# Reading a Binder Interface: MmcQ/YjbR Family DNA-Binding Protein

The target is the MmcQ/YjbR family DNA-binding protein from Saprospiraceae bacterium; the sequence shown may be one domain of it.

Target sequence: MANFTKRTLEKLEHLYQELEYTVRYEKGNFQSGYCLVENQKVVVINKFFEVDGRVQVLLDLLGTIDFDPEKFSEEGKKYWISLRPHLTEVQVSED

Starting design, an 89-residue minibinder: QNPKIVVLEVETGGIIMKFGVQISTKPPPKDLFENTSKRLEEFKKKYPELEEDLAVIMFMMDLASYAEEGPEKAKEAIREIYLEWKASQ

This is the structural model for those sequences.
Amino acid sequence: MANFTKRTLEKLEHLYQELEYTVRYEKGNFQSGYCLVENQKVVVINKFFEVDGRVQVLLDLLGTIDFDPEKFSEEGKKYWISLRPHLTEVQVSED
Amino acid sequence: QNPKIVVLEVETGGIIMKFGVQISTKPPPKDLFENTSKRLEEFKKKYPELEEDLAVIMFMMDLASYAEEGPEKAKEAIREIYLEWKASQ
């Protein structure tokens, strides 16, 4: 199965942009982790997370977001559909 | 070894906040959950470079980091901070 890559991260970030979410990467010792605030349409992820960790976080949070897939662009909808079968698969393989 | 992560979901007023944060290795400051507004102001002074909205979000993450032994107290504190934040906007 596909490894989490920089290209995968970029596609996920674009999908979040279609949801009108802002994804921020912030540095700071006290906030090792991530947060989603639905009303503010913001996701904050600690810069400590590498590419694979960021992809995992964005995939996990996607299930928390209440959205209408019909509002995606054709490209966004196609990508969203391609993601659903793989949402938990690759995370188990993190050795 | 992996750092311990607490996952905390907080719901208030029909909105959802979700936190995945490293569990704090230090005990919470005295009265952290009883004086959350005061602690938020102290947090803002400690990190003056943060935008105000970001500082609030990061403070809520900090509260979540103490949830391992008492997740309900952390949720209540986060809820209070969120409501104060919304009221001030």

Every structure and every outcome below is computed; no laboratory measurement of binding stands behind any of them.

## The first loop, strand 2 and helix 3

The starting design is the first running best. Its P3 lies in the loop before strand 1. What does P3S do?

Prediction: Predicted affinity stays about the same, so P3 remains. Neither the proline nor the serine has a steady contact with the target. A swap between two small, uncharged side chains out of reach of the target probably has little to act on.

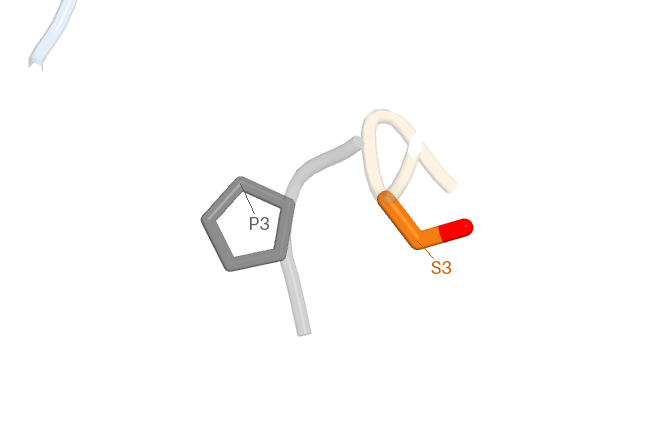
Close-up of P3S, with the old side chain in gray and the new one in orange; no target residue is close enough to be drawn. These views use one predicted model apiece and draw its polar contacts as dashes; the discussion ignores those that don't recur across predictions.

I16 sits in the binder's strand 2. What happens with I16R?

Prediction: There is no real change in predicted affinity, and I16 stays in the running best. I16 pairs backbone to backbone with the target's E38, and its backbone makes a further hydrogen bond to that residue. R16 keeps the pairing and adds a salt bridge to E38, plus a side-chain hydrogen bond to the backbone of T64. The contacts alone would suggest a gain, and they don't explain why none appears. Elsewhere, the binder's E68 comes close to the target's D95, which has the same charge.

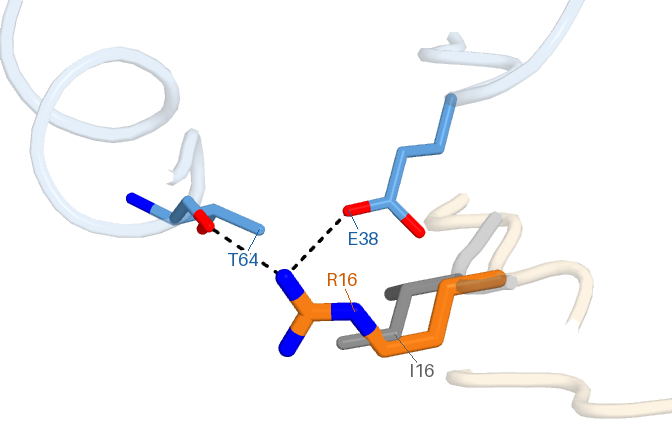
Close-up of I16R with the target's E38 and T64.

K86 is on helix 3, near the binder's end. What does K86R do?

Prediction: Predicted affinity holds level, and the change isn't kept. K86 only grazes the target's N39 and Q40, and R86 only grazes N39. Both side chains are long and positively charged, so a similar result is unsurprising.

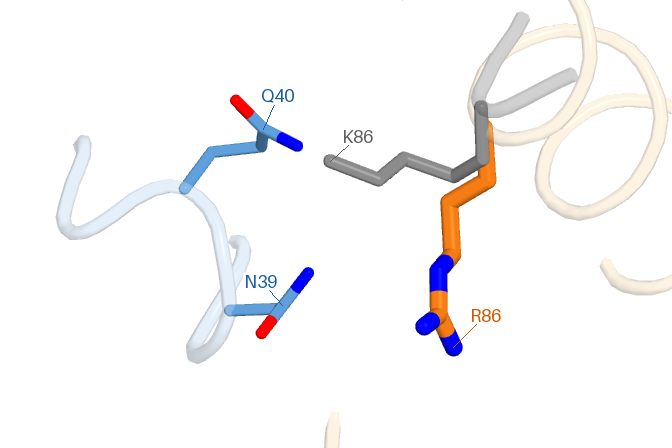
Close-up of K86R with the target's N39 and Q40.

## The middle of strand 2

K18 and G20 are two residues apart on strand 2. What does the variant K18E + G20Y do?

Prediction: Predicted affinity decreases, and the running best is unchanged. Both positions keep their backbone pairing, 18 with the target's L36 and 20 with Y34. However, E18 loses the contact K18 had with L61, while Y20 gains one with Y34. The binder also settles differently, and I16 no longer pairs with E38. Reversing the charge at 18 may be part of the cost, but the two changes came together and can't be separated here.

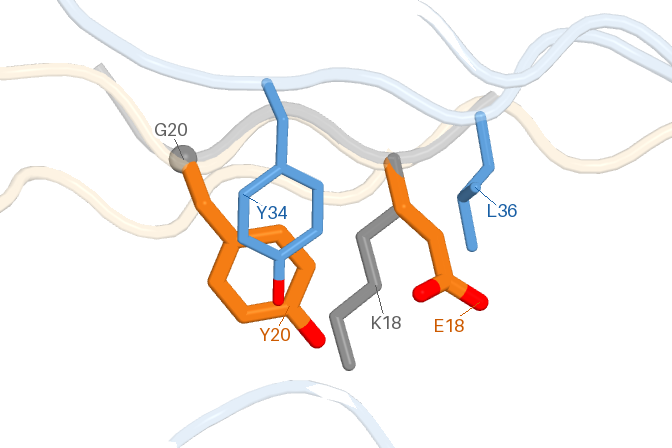
Close-up of K18E and G20Y with the target's Y34 and L36, the old binder laid onto the new pose.

I16 and F19 are both on strand 2. What does I16V + F19Y do?

Prediction: This variant shows a decrease in predicted affinity, so neither change is carried forward. V16 loses both hydrogen bonds to E38 and only brushes L36. Y19 still lies against C35, as F19 did. The binder shifts, and its M58 and M61 gain contact with the target's V44 while L54 loses it. The clearest loss is at 16, though the pairing of changes leaves the cause open.

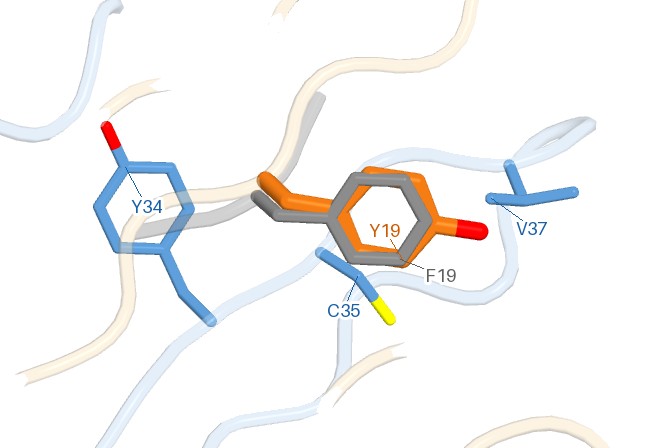
Close-up of F19Y with the target's Y34, C35 and V37, the old binder laid onto the new pose.

## Where strand 2 meets helix 2

Q22 is at the far end of strand 2 and M58 is on helix 2. What does Q22A + M58T do?

Prediction: Predicted affinity decreases, and the running best keeps Q22 and M58. A22 retains the backbone pairing with the target's S32 but loses the side-chain contact there. T58 still touches F30 but no longer reaches E26. Both new side chains are shorter, which probably means less surface covered, even though Y47 gains a hydrogen bond to the backbone of N29. Which change matters more is unknown.

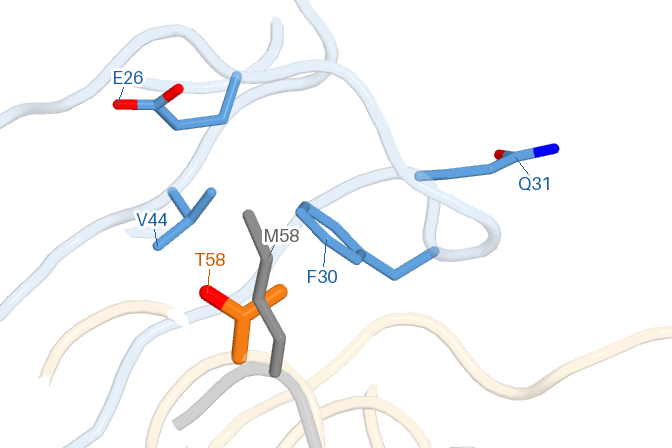
Close-up of M58T with the target's E26, F30, Q31 and V44.

V21 is on strand 2, and L50 is in the loop before helix 2. What does V21T + L50M do?

Prediction: The result is a decrease in predicted affinity, and both changes are dropped. V21 lightly touches the target's S32, G33 and Y34, whereas T21 makes a side-chain hydrogen bond to the backbone of S32. Position 50 has no steady contact either way. K18 gains a hydrogen bond to T64, and I57 loses its contact with C35. Two added hydrogen bonds don't rescue this variant, and the contacts don't show clearly why.

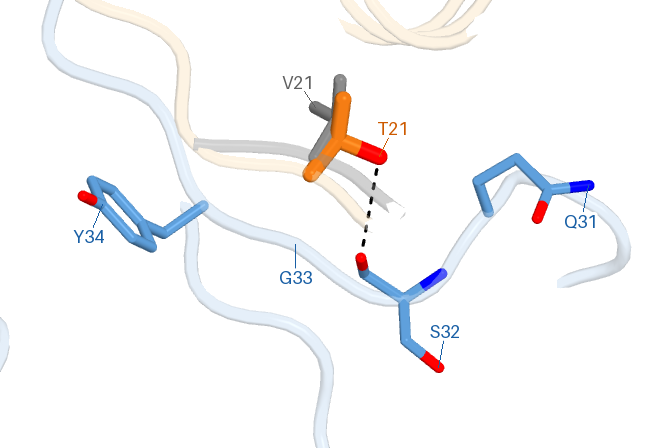
Close-up of V21T with the target's Q31, S32, G33 and Y34.

## Strand 1, helix 3 and strand 2

E9 is on strand 1. What does E9K do?

Prediction: Predicted affinity is about the same, and E9 stays. E9 just brushes the target's T64, and K9 just brushes E94. The charge flips, but at a position with so little contact it probably counts for little. I57 loses its contact with C35 here too.

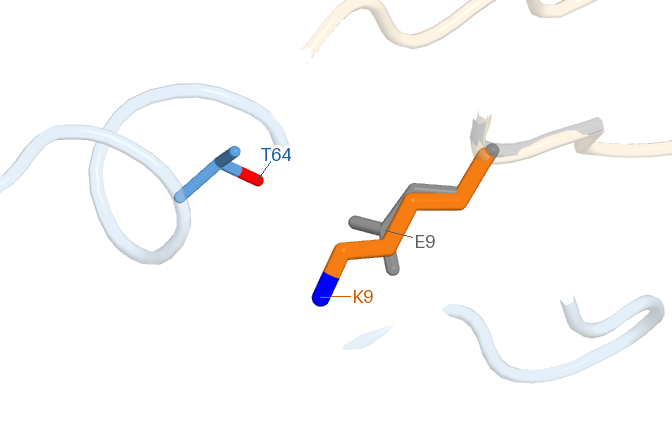
Close-up of E9K with the target's T64.

W85 is on helix 3. What happens with W85T?

Prediction: Predicted affinity stays about level, and W85 is retained. The tryptophan lies against the target's Q40, and T85 touches nothing steadily. The binder settles differently: I16 loses its pairing with E38, while I5 on strand 1 gains contact with D60 and L61. Those new contacts may offset what is lost.

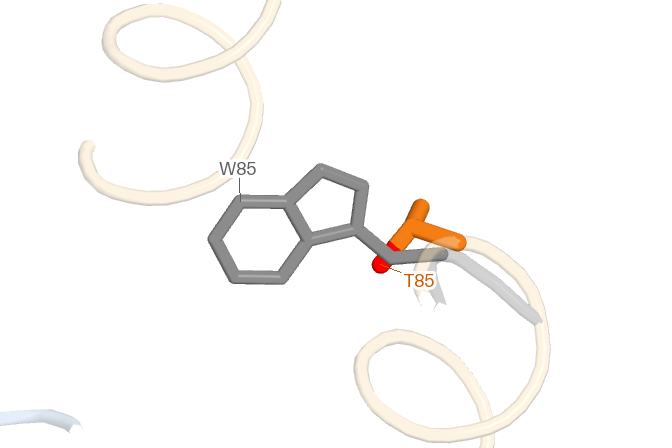
Close-up of W85T, the old binder laid onto the new pose; no target residue is close enough to be drawn.

Position 18 on strand 2 comes up again, this time alone. What does K18L do?

Prediction: Predicted affinity decreases, so K18 stays in the running best. L18 keeps the backbone pairing with the target's L36 and touches that residue's side chain, but it gives up K18's contact with L61. The binder shifts and the I16 pairing with E38 is lost, although I5 now reaches L61. Since leucine is nonpolar and uncharged, the result suggests that lysine's charge is useful here.

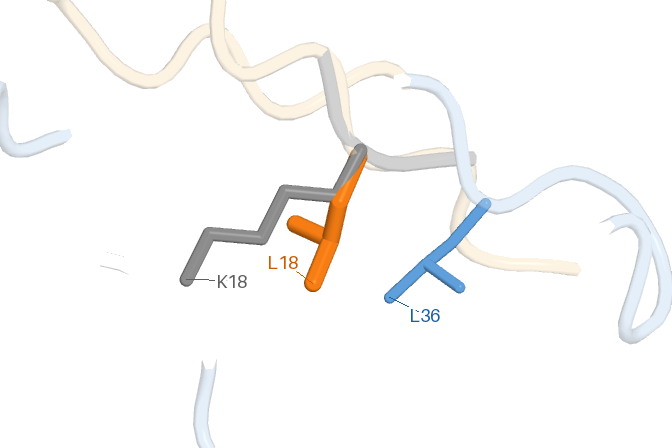
Close-up of K18L with the target's L36, the old binder laid onto the new pose.

## Strand 2 and the loop before helix 2

G20 is on strand 2, and E51 is in the loop before helix 2. What does G20M + E51D do?

Prediction: Predicted affinity decreases, and the variant is set aside. M20 keeps the backbone pairing with Y34 and adds contacts with Y34 and T64. D51, one carbon shorter than E51, loses the salt bridge with the target's R24. The binder also shifts, and I16 stops pairing with E38. A bulky side chain at 20 may disturb the fit, but the change at 51 clouds that reading.

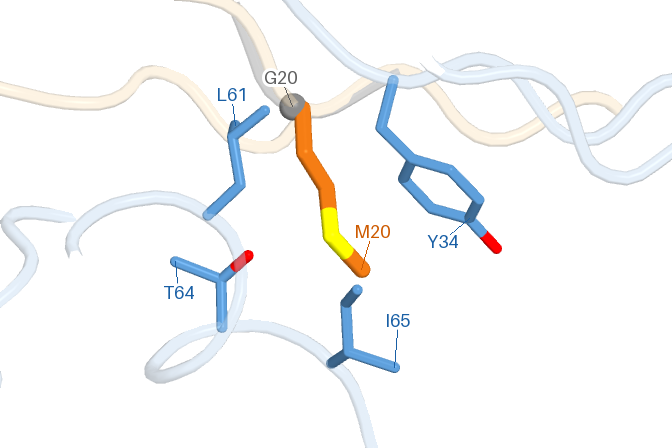
Close-up of G20M with the target's Y34, L61, T64 and I65, the old binder laid onto the new pose.

Y47 is in the loop before helix 2, and Q89 is the binder's last residue. What does Y47W + Q89L do?

Prediction: Predicted affinity stays level, and neither change is adopted. Y47 rests against the target's F30, a contact W47 doesn't hold steadily. L89 can't replace the hydrogen bond Q89 makes to Q40, because its side chain is nonpolar. K18 gains a hydrogen bond to T64, which may compensate in part.

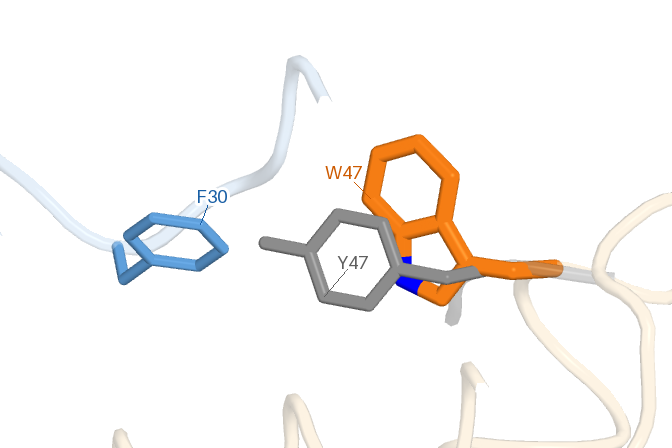
Close-up of Y47W with the target's F30.

## Strand 2 beside E38 and T64

I16 returns, now with an aromatic replacement. What does I16F do?

Prediction: Predicted affinity increases, and F16 is carried forward in a new running best. F16 keeps the backbone pairing with E38, loses the extra backbone hydrogen bond, and lies against both L36 and E38. The larger aromatic side chain probably covers more of the target's surface than isoleucine does.

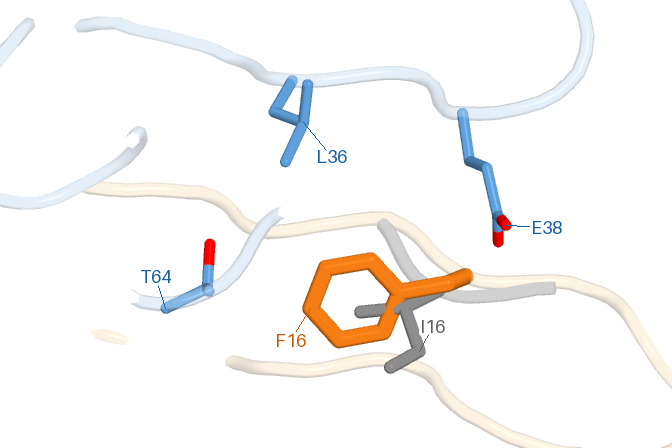
Close-up of I16F with the target's L36, E38 and T64.

With F16 in place, what does P3S + I15V do, in the first loop and on strand 2?

Prediction: Predicted affinity is essentially unchanged, and P3 and I15 remain. Position 3 again has no steady contact. I15 only grazes the target's N39, while V15 rests against it. Both are nonpolar and similar in shape, so a small effect is plausible.

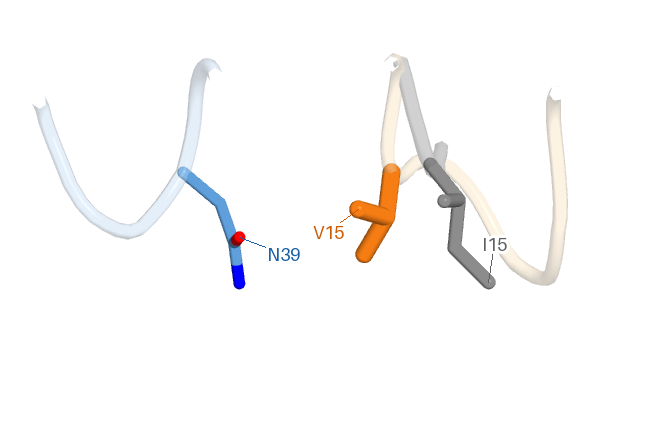
Close-up of I15V with the target's N39.

What does K18R do on strand 2 of this running best?

Prediction: The change makes little difference to predicted affinity, and K18 is kept. Lysine and arginine both pair through the backbone with L36 and both touch L61 and T64; only lysine's side chain also touches L36. The positive charge is preserved, which fits the steady result.

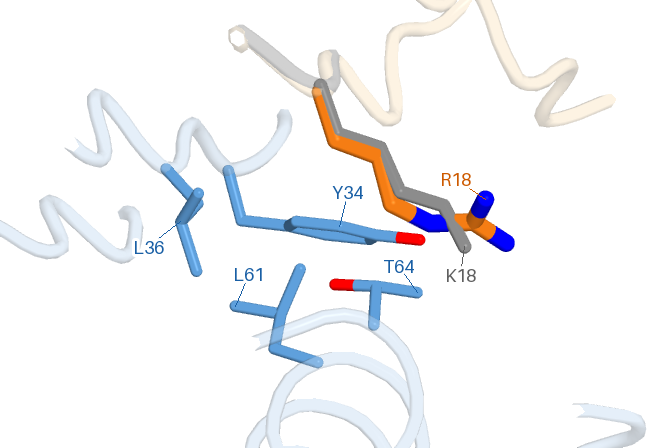
Close-up of K18R with the target's Y34, L36, L61 and T64.

## The loop before helix 2, helix 3 and the first strands

E51 is in the loop before helix 2, and K73 is on helix 3. What does E51D + K73E do?

Prediction: Predicted affinity increases, and both changes join F16 in the running best. D51 loses the salt bridge with the target's R24, and position 73 has no steady contact before or after. The binder shifts so that F16 gives up its contacts with L36 and E38, while I5 gains D60, L61 and T64. Those gains may help, but the contacts don't fully explain the result, and neither change can be credited alone.

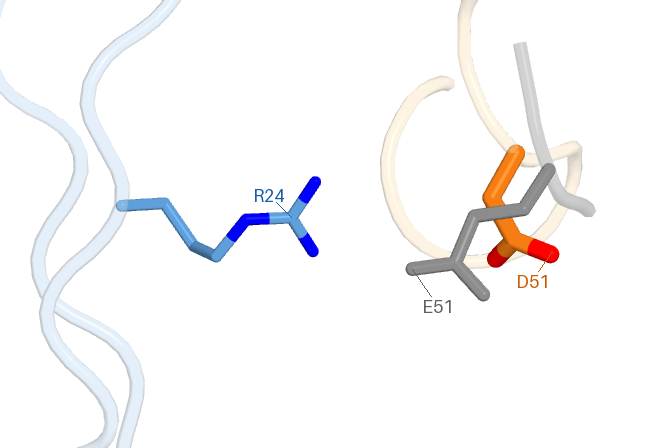
Close-up of E51D with the target's R24.

The binder now sits differently around K18. What does K18R do here?

Prediction: Predicted affinity again stays about the same, and K18 remains. Both side chains touch Y34 and hydrogen-bond to the backbone of T64, and both residues pair with L36. R18 adds a hydrogen bond to Y34, with no predicted benefit.

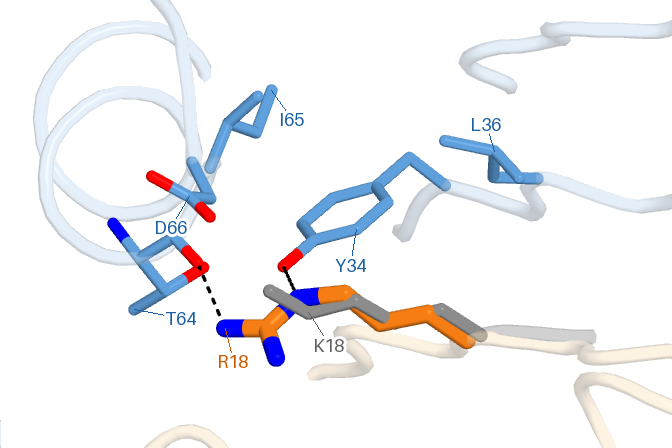
Close-up of K18R with the target's Y34, L36, T64, I65 and D66.

What does P3S + I15V do in this pose?

Prediction: No meaningful change in predicted affinity follows, and neither change is kept. P3 grazes the target's D60 and S3 grazes V92. I15 rests against E38, which V15 only brushes. I57 gains contact with V42 as V7 loses V92, a trade that may roughly balance.

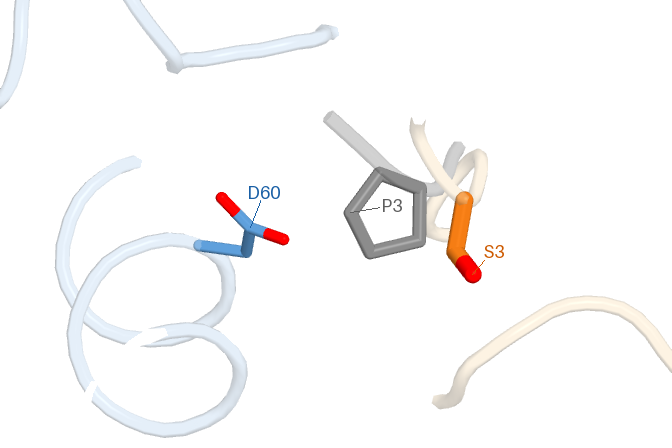
Close-up of P3S with the target's D60.

The overall best is therefore the starting design with I16F, E51D and K73E. Its predicted affinity is far higher than the start's, and its modelled interface is confident.

Final design: QNPKIVVLEVETGGIFMKFGVQISTKPPPKDLFENTSKRLEEFKKKYPELDEDLAVIMFMMDLASYAEEGPEEAKEAIREIYLEWKASQ

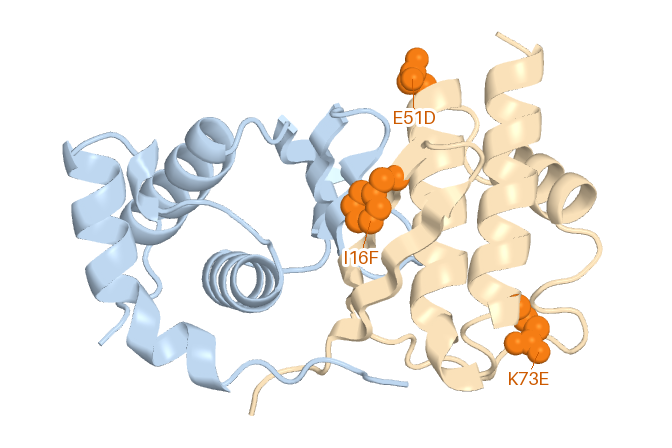
The whole final complex, target in pale blue and binder in pale orange, with the side chains that differ from the start as orange spheres.

## What this target wants from a binder

The predictions favor a binder whose strand 2 pairs with the target's strand from S32 to L36, through the backbones of Q22, G20 and K18. Position 18 wants a long, positively charged side chain: lysine and arginine perform alike, leucine does worse, and glutamate does worse in a paired variant. Glycine is the safer choice at 20, since both larger replacements came with losses, though never alone.

Nonpolar side chains should cover the rest of the surface. In the final model, M17 and F19 meet V37 and C35, I5 meets D60, L61 and T64, and I57, M58 and M61 on helix 2 reach C35, F30 and V44. Shortening M58 is best avoided, with the caution that it was tested only alongside Q22A. At 16, phenylalanine is favored over isoleucine, while arginine brings no gain. Valine there came with a loss, but beside F19Y.

P3 and I15 tolerate the conservative changes tried, and E9, W85 and K86 also accept substitution, at least in the starting design. The E51 salt bridge with R24 looks dispensable in the final context. The broader lesson is that an added hydrogen bond or salt bridge does not guarantee higher predicted affinity; how the whole binder settles may matter too.